Target, a DUF86 domain-containing protein from Bacteroidota: MKRNLGDRERLLHILEAIENIESFLESIDFDEFIGSKLHRAATERQLEIIGEATAAISDELKAKYAEVEWQPIKRFRNIIVHEYFGISIQILWGVVQKELPILKAQIQQIIKDLN

Starting design, a 69-residue minibinder: SEAADDALFQRELGAGKMSNENIVRFQKKAPKKGAWWRIHALYDMAIGAGDPELLAEIEELIQAFLASQ

Folding the sequences together gives this model.
Amino acid sequence: MKRNLGDRERLLHILEAIENIESFLESIDFDEFIGSKLHRAATERQLEIIGEATAAISDELKAKYAEVEWQPIKRFRNIIVHEYFGISIQILWGVVQKELPILKAQIQQIIKDLN
Amino acid sequence: SEAADDALFQRELGAGKMSNENIVRFQKKAPKKGAWWRIHALYDMAIGAGDPELLAEIEELIQAFLASQ
């Protein structure tokens, strides 16, 4: 197995993607999020970037920081958004509002540890 | 243990499966952190699996979780 020399770069990509989502959705509430395919598409693209970067991070780093939800986050690299009962939009909003702030802090701490 | 339950969840998710026991366990005790990550992962897995019974079970789980929020 080859060592992934880009772990720090992948973590920085995750942080940038989170910050992009924060910027895109500044002052946007749930009703506006539901009504704006533009905001949803932009958010989904950034989550896909987060998932792709997560997939590329080494297993060694993931094992050291096992509190991070690596496997669930990785699934965003092939994001599927469905609007059957509005459930997929609610799930997306929940990830953005409740989980991204936690992930951001985790990623920032890992980056600090690598310095 | 909570650590063992988390490891089982992660292993089954990575394999593209989710046993009924794991679904019931999540329903009884959703994690305080990471719950929305896991809910999305379950939804994505169910869609990708092409198993209508699994999808129906996971959709019921998601609806119960949403109602509890």
């Amino acid at each position: 197995m080859k060592r992934n020399l880009g772990d720090r770069e992948r973590l920085l990509h995750i942080l940038e993607a989170i910050e992009n989502i924060e910027s895109f959705l500044e002052s946007i509430d749930f009703d506006e999020f539901i009504g704006s395919k533009l905001h949803r598409a932009a958010t989904e693209r950034q989550l896909e970037i987060i998932g792709e970067a997560t997939a590329a991070i080494s297993d060694e780093l993931k094992a050291k920081y096992a509190e991070v939800e690596w496997q669930p986050i990785k699934r965003f690299r092939n994001i599927i958004v469905h609007e059957y009962f509005g459930i997929s939009i609610q799930i997306l909003w929940g990830v953005v509002q409740k989980e991204l702030p936690i992930l951001k802090a985790q990623i920032q701490q890992i980056i600090k540890d690598l310095n | 243990s909570e650590a063992a339950d988390d490891a089982l969840f992660q292993r089954e998710l990575g394999a593209g499966k989710m046993s009924n026991e794991n679904i019931v366990r999540f329903q009884k005790k959703a994690p305080k952190k990471g719950a929305w990550w896991r809910i999305h992962a379950l939804y994505d897995m169910a869609i990708g699996a092409g198993d209508p019974e699994l999808l129906a079970e996971i959709e019921e789980l998601i609806q119960a979780f949403l109602a509890s929020q």

The site is mostly helical. The target offers nonpolar side chains, including P72, I73, F76, I87, I91, V95 and L103, alongside charged E69, R75, K98 and E99. The binder meets them mainly with helix 3, supported by helices 1 and 4. All structures and outcomes here are computed rather than measured.

## Candidate 1: W36Y

If the binder carried W36Y, would its predicted binding get stronger?

Prediction: Yes, much stronger. On helix 3, tyrosine keeps tryptophan's packing against target G94, V95, K98 and E99 and its backbone hydrogen bond to E99. Both this position and binder H40 lose contact with target I91. The smaller ring may fit more comfortably, though the contacts do not explain so large a gain. This becomes the running best.

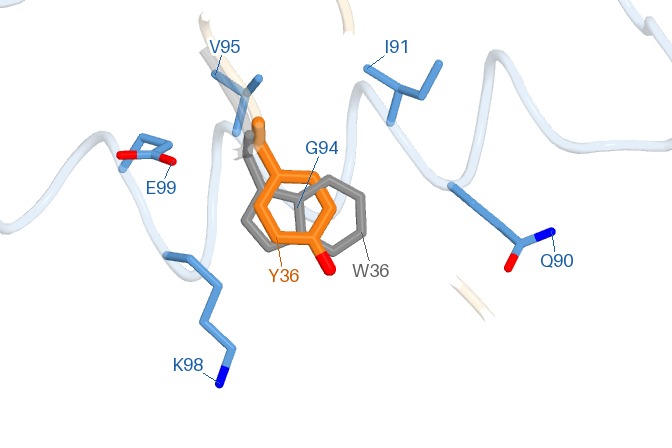
W36Y, with the old side chain gray, the new one orange, and target residues including G94, V95, K98 and E99 blue. Throughout, dashed lines are the polar contacts of just the one model drawn; the text follows the consensus of the predictions, so the two can differ.

## Candidate 2: L13N, H40R, E59Q, L66V

If L13N, H40R, E59Q and L66V were made, would modelled binding suffer?

Prediction: Yes, severely. In the running best, binder L13 touches target Q71, P72 and R75, while binder H40, E59 and L66 meet target F76, I87 and Q90, respectively. The candidate cannot be placed reliably, and no single change can be blamed.

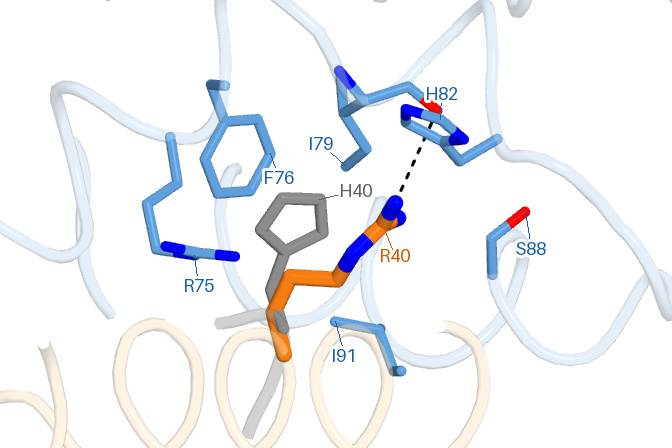
H40R beside target R75, F76 and I91.

## Candidate 3: W37H

Is a gain, a loss or no change expected from W37H?

Prediction: A large loss. On helix 3, W37 nestles among target I73, F76, V95, L100 and L103, also touching E69 and E99. Histidine yields no dependable pose, probably because it is too small and polar for this greasy pocket.

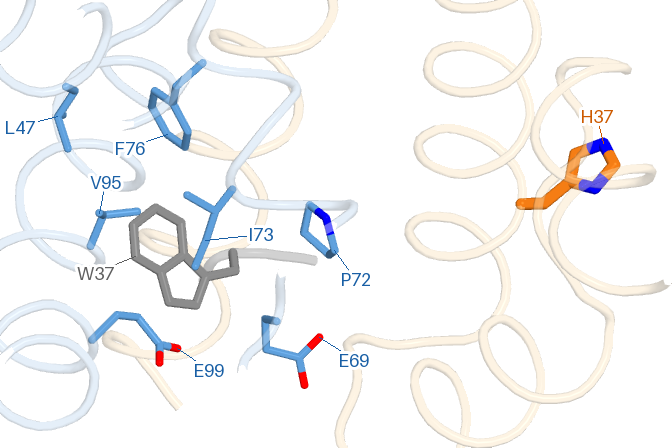
W37H laid onto the earlier design's pose, with target I73, F76 and V95.

## Candidate 4: Q10N

Is Q10N worth synthesizing for tighter binding?

Prediction: Probably not; binding looks unchanged. On helix 1, glutamine only grazes target E69 and Q71. The shorter asparagine rests against Q71, apparently adding too little to displace the running best.

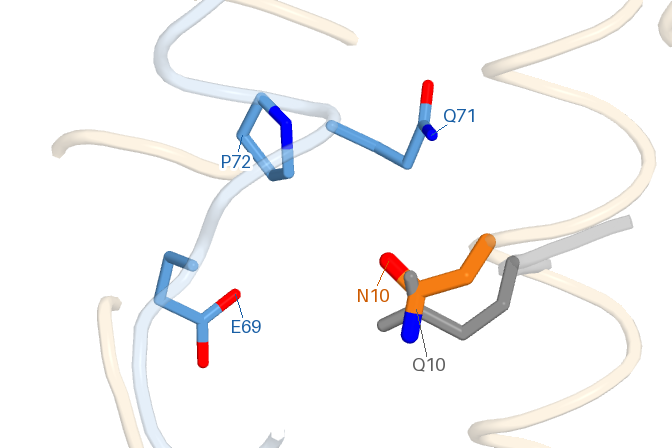
Q10N near target E69, Q71 and P72.

## Candidate 5: W37F

In which direction does W37F push computed binding?

Prediction: Nowhere; it stays about level. Phenylalanine keeps the pocket contacts except target L100, while binder A41 picks up target R75 and binder I47 picks up target I80. Given histidine's result, a nonpolar ring seems to be what matters. The running best keeps W37.

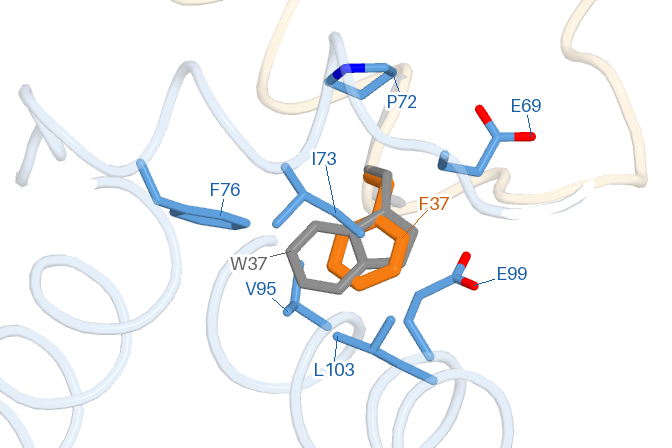
W37F among target I73, F76, V95 and L103.

## Candidate 6: E59W

Would a binder carrying E59W be expected to bind more strongly?

Prediction: No, it would weaken greatly. On helix 4, tryptophan retains glutamate's contact with target I87 and adds Y84. Other contacts appear too, but binder Y43 loses target I87 and I91, and binder F9 loses target P72. The bulky ring may disrupt more useful packing than it supplies.

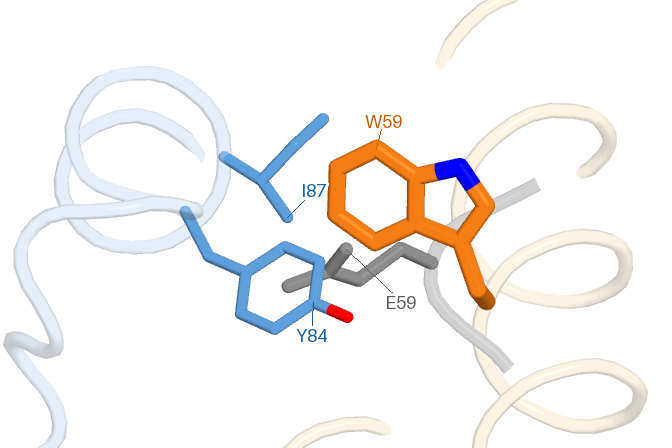
E59W beside target Y84 and I87.

## Candidate 7: L13I, A41V, Y43E, L66K

Would predicted binding suffer with L13I, A41V, Y43E and L66K?

Prediction: Yes, it would. The pose shifts: binder positions 13 and 41 leave target P72, and E43 gives up tyrosine's packing on target I87 and I91. Binder D44 also loses its salt bridge to target R75. New backbone hydrogen bonds, from binder I13 to target R75 and binder K66 to target Q90, apparently cannot compensate. The individual effects cannot be separated.

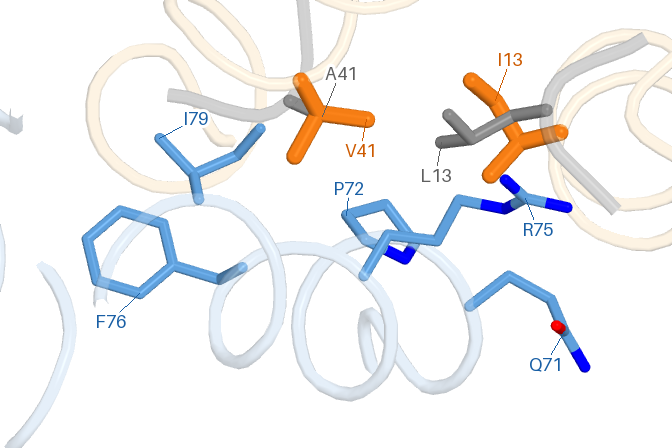
L13I and A41V near target Q71, P72, R75 and F76.

## Candidate 8: Y36F, R38Y, D44S, E59P

Gain, loss or no change in modelled binding from Y36F, R38Y, D44S and E59P?

Prediction: A heavy loss, with no trustworthy pose. Binder R38 and D44 give up the charges that pair with target E69 and R75. Proline may also distort helix 4, and position 36 loses its hydroxyl. Any of these could contribute.

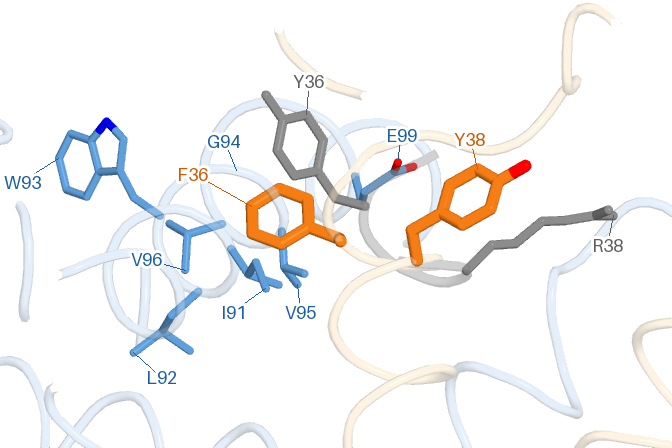
Y36F and R38Y laid onto the earlier design's pose, with target I91, G94, V95 and E99.

## Candidate 9: Y36S

Is Y36S worth making if the goal is tighter binding?

Prediction: No, it probably binds far worse. No convincing complex emerges. Serine keeps a hydroxyl but lacks the ring that covers target G94, V95, K98 and E99, which suggests that tyrosine's packing surface is what counts.

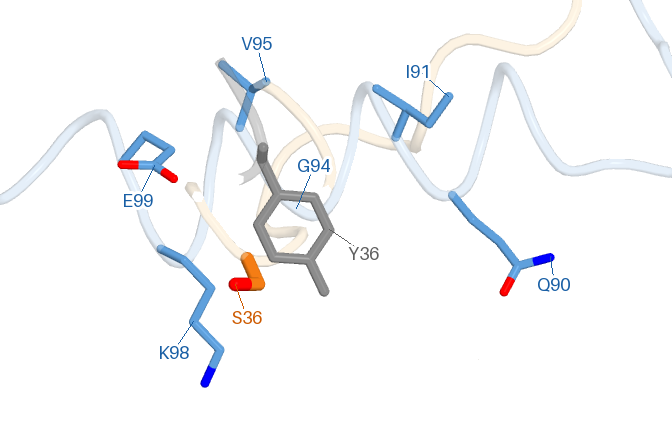
Y36S overlaid on the earlier design's pose, facing target G94, V95, K98 and E99.

## Candidate 10: A35Q, R38E, Y43I, L66E

Which way do A35Q, R38E, Y43I and L66E push expected binding?

Prediction: Sharply downward, leaving the binder's placement uncertain. R38E turns the salt-bridge partner of target E69 into a like charge, so repulsion is plausible. Yet the other changes alter residues that meet target E99, I87, I91 and Q90, so the cause remains open.

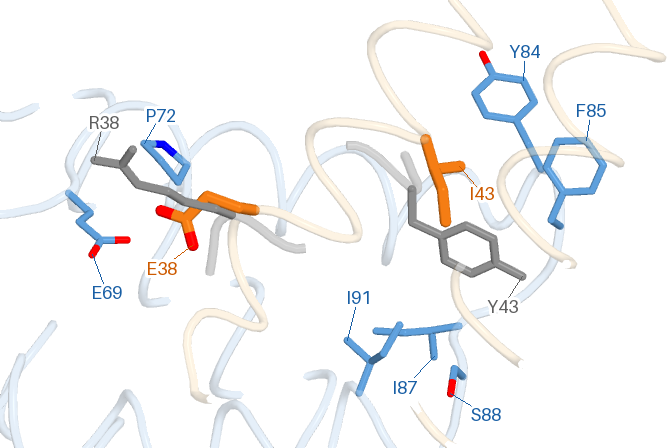
Y43I and R38E with target E69, P72, I87 and I91.

## Candidate 11: Y43H

If the binder carried Y43H, would computed binding strengthen?

Prediction: No, it would stay about the same. This helix 3 position keeps target I91 but lets go of I87. A smaller, polar ring seems acceptable here, unlike at binder position 37. The running best retains Y43.

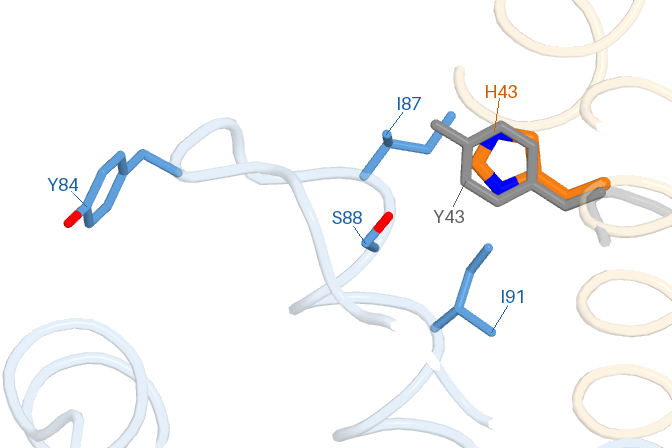
Y43H beside target I87, S88 and I91.

## Candidate 12: G14T, Y36F, W37K, E59Q

If G14T, Y36F, W37K and E59Q were made, would predicted binding suffer?

Prediction: Yes, badly, and no reliable arrangement is found. Burying lysine's charge among target I73, F76 and V95 would probably be costly, in keeping with W37H, although the accompanying changes may share responsibility.

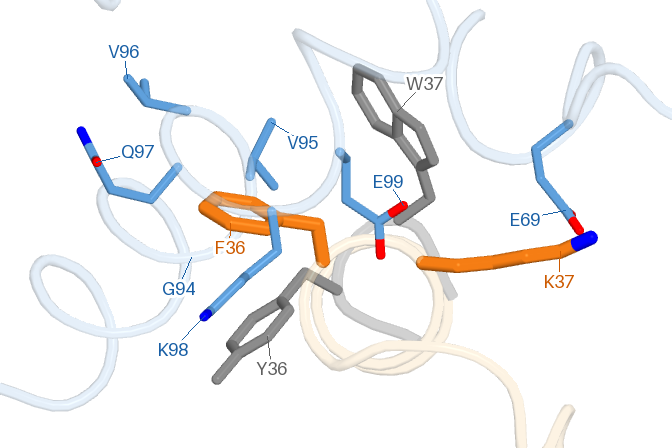
Y36F and W37K laid onto the earlier design's pose, with target E69, V95, K98 and E99.

## Candidate 13: Q10N, Q27M, W37F, Q63R

Should we expect a gain, a loss or no change from Q10N, Q27M, W37F and Q63R?

Prediction: A gain. Binder N10 meets target Q71, and binder F37 occupies the pocket without reaching target L100. Binder position 27, on helix 2, still has no lasting target contact, and position 63, on helix 4, still touches target I87. Q10N and W37F are each neutral alone, so the benefit may come from the other changes or the combination; the contacts do not say. All four enter the running best.

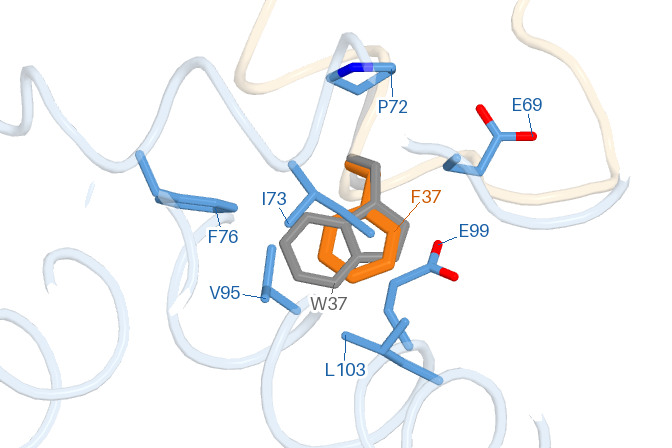
W37F surrounded by target I73, F76, V95 and L103.

## Candidate 14: P31L

Is P31L worth synthesizing in pursuit of tighter binding?

Prediction: Yes, binding likely improves. Neither residue at this helix 2 position stays in contact with the target. A backbone hydrogen bond to target E99 passes from binder A35 to F37. Replacing proline may relax the helix and the following loop, an indirect effect. L31 joins the running best.

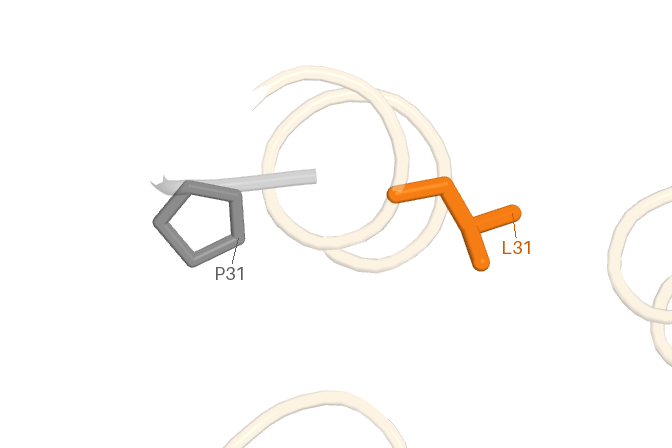
P31L with the old binder laid onto the new pose and no target residue close enough to draw.

## Candidate 15: I62F

In which direction does I62F move modelled binding?

Prediction: Neither way, to speak of. On helix 4, phenylalanine keeps target I87 and I91 and adds Q90. Binder H40 gains target I91, while binder L66 loses target I87. The exchanges may simply balance, and I62 stays.

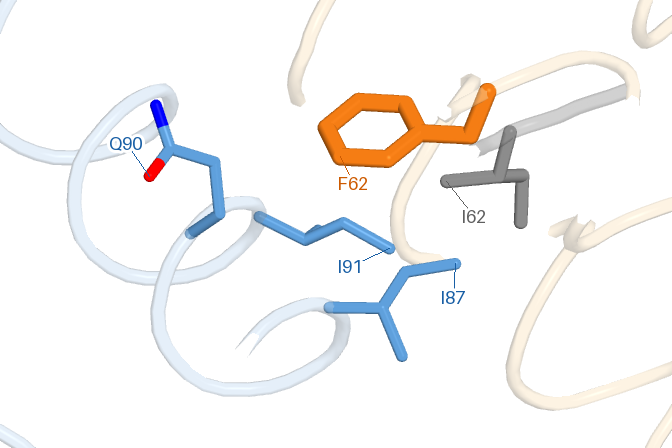
I62F against target I87, Q90 and I91.

## Candidate 16: G34K

Would G34K make predicted binding stronger?

Prediction: No, it would remain much the same. In the loop before helix 3, glycine and lysine alike only brush target E99, so the added charge forms no salt bridge. Binder Y36 loses a contact with target I91 that it has by now regained, at no evident cost. G34 stays.

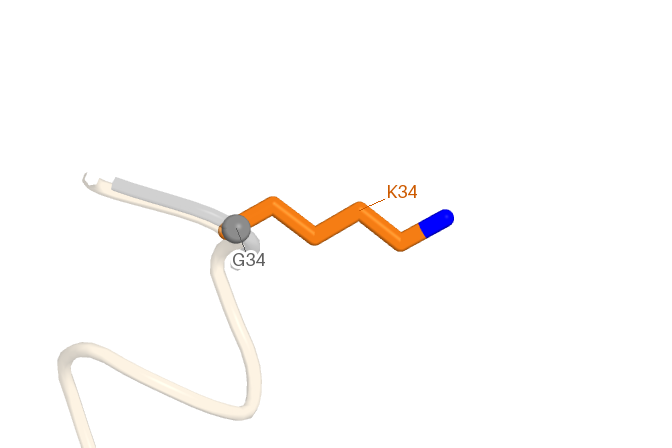
G34K, with no target residue near enough to show.

## Candidate 17: F37W

If F37W were made, would computed binding suffer?

Prediction: No, it would hold about steady. Tryptophan reaches target L100 again and keeps the backbone hydrogen bond to target E99, while binder L66 loses target I87. The pocket again appears to accept either ring, and the running best keeps F37.

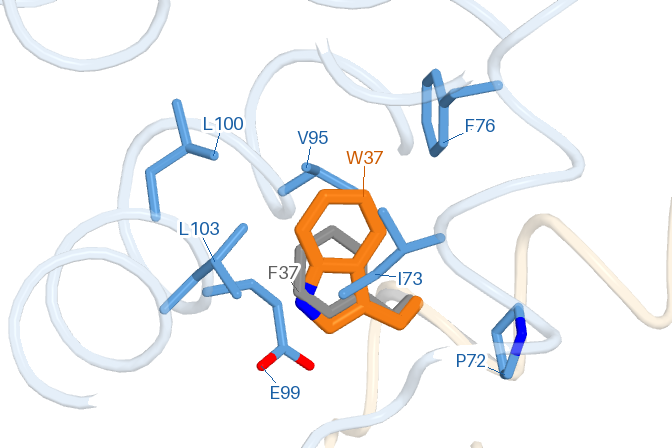
F37W among target I73, F76, V95, L100 and L103.

## Candidate 18: L13F

Gain, loss or no change in expected binding from L13F?

Prediction: A loss. On helix 1, phenylalanine touches target Q71, P72 and R75, as leucine does. Binder D44 gains packing against target R75, but binder N10 loses target Q71. The larger ring may nudge helix 1 into a poorer fit.

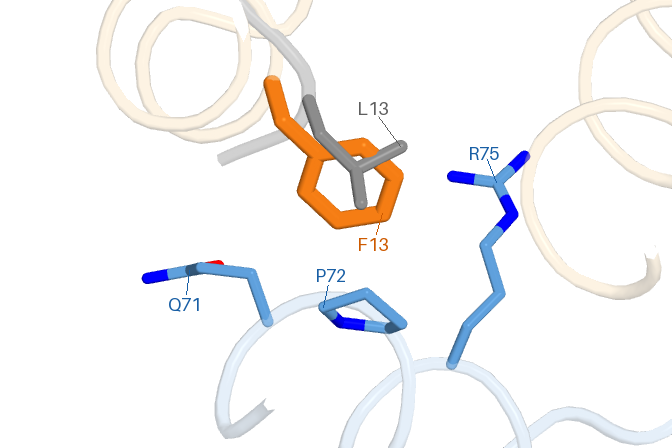
L13F beside target Q71, P72 and R75.

## Candidate 19: A41L

Is A41L worth making for tighter binding?

Prediction: No, it probably binds worse. On helix 3, leucine keeps alanine's contact with target P72 and adds R75. However, binder L13 loses both, and binder N10 loses target Q71. The larger side chain seems to crowd out helix 1, and A41 stays.

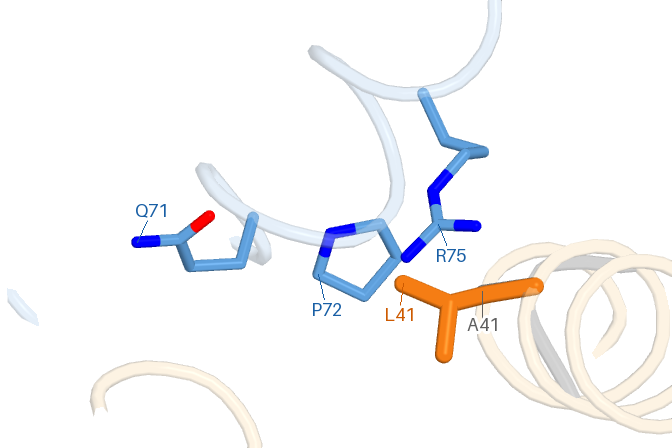
A41L near target Q71, P72 and R75.

## What this target wants

The best design overall is candidate 14, which carries Q10N, Q27M, P31L, W36Y, W37F and Q63R and is predicted to bind far better than the start.

Final design: SEAADDALFNRELGAGKMSNENIVRFMKKALKKGAYFRIHALYDMAIGAGDPELLAEIEELIRAFLASQ

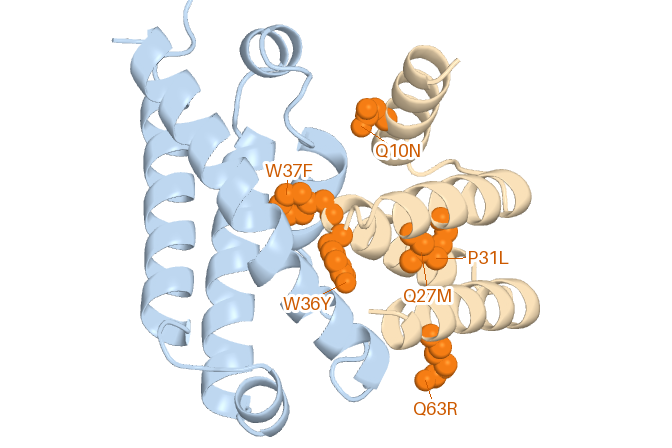
The final complex, with the target pale blue, the binder pale orange, and side chains that differ from the start as orange spheres.

The predictions favor neighboring aromatic residues on binder helix 3. Position 36 does best with tyrosine, lying across target G94, V95, K98 and E99. Position 37 takes phenylalanine or tryptophan in the pocket lined by target I73, F76, V95 and L103. In the final model, both positions also make backbone hydrogen bonds to target E99.

Around this center, the predictions favor leucine at binder position 13 and a small alanine at 41, which share target P72. The best design keeps binder R38 and D44 paired with target E69 and R75, though neither is tested alone. Binder Y43 and I62 cover target I87 and I91, and tolerate histidine and phenylalanine, respectively. Away from the interface, leucine is favored over proline at binder position 31.

The predictions argue against serine at binder position 36, histidine at 37, and extra bulk at 13, 41 or 59. A larger side chain can reach more of the target and still lower predicted binding, so check what its neighbors lose.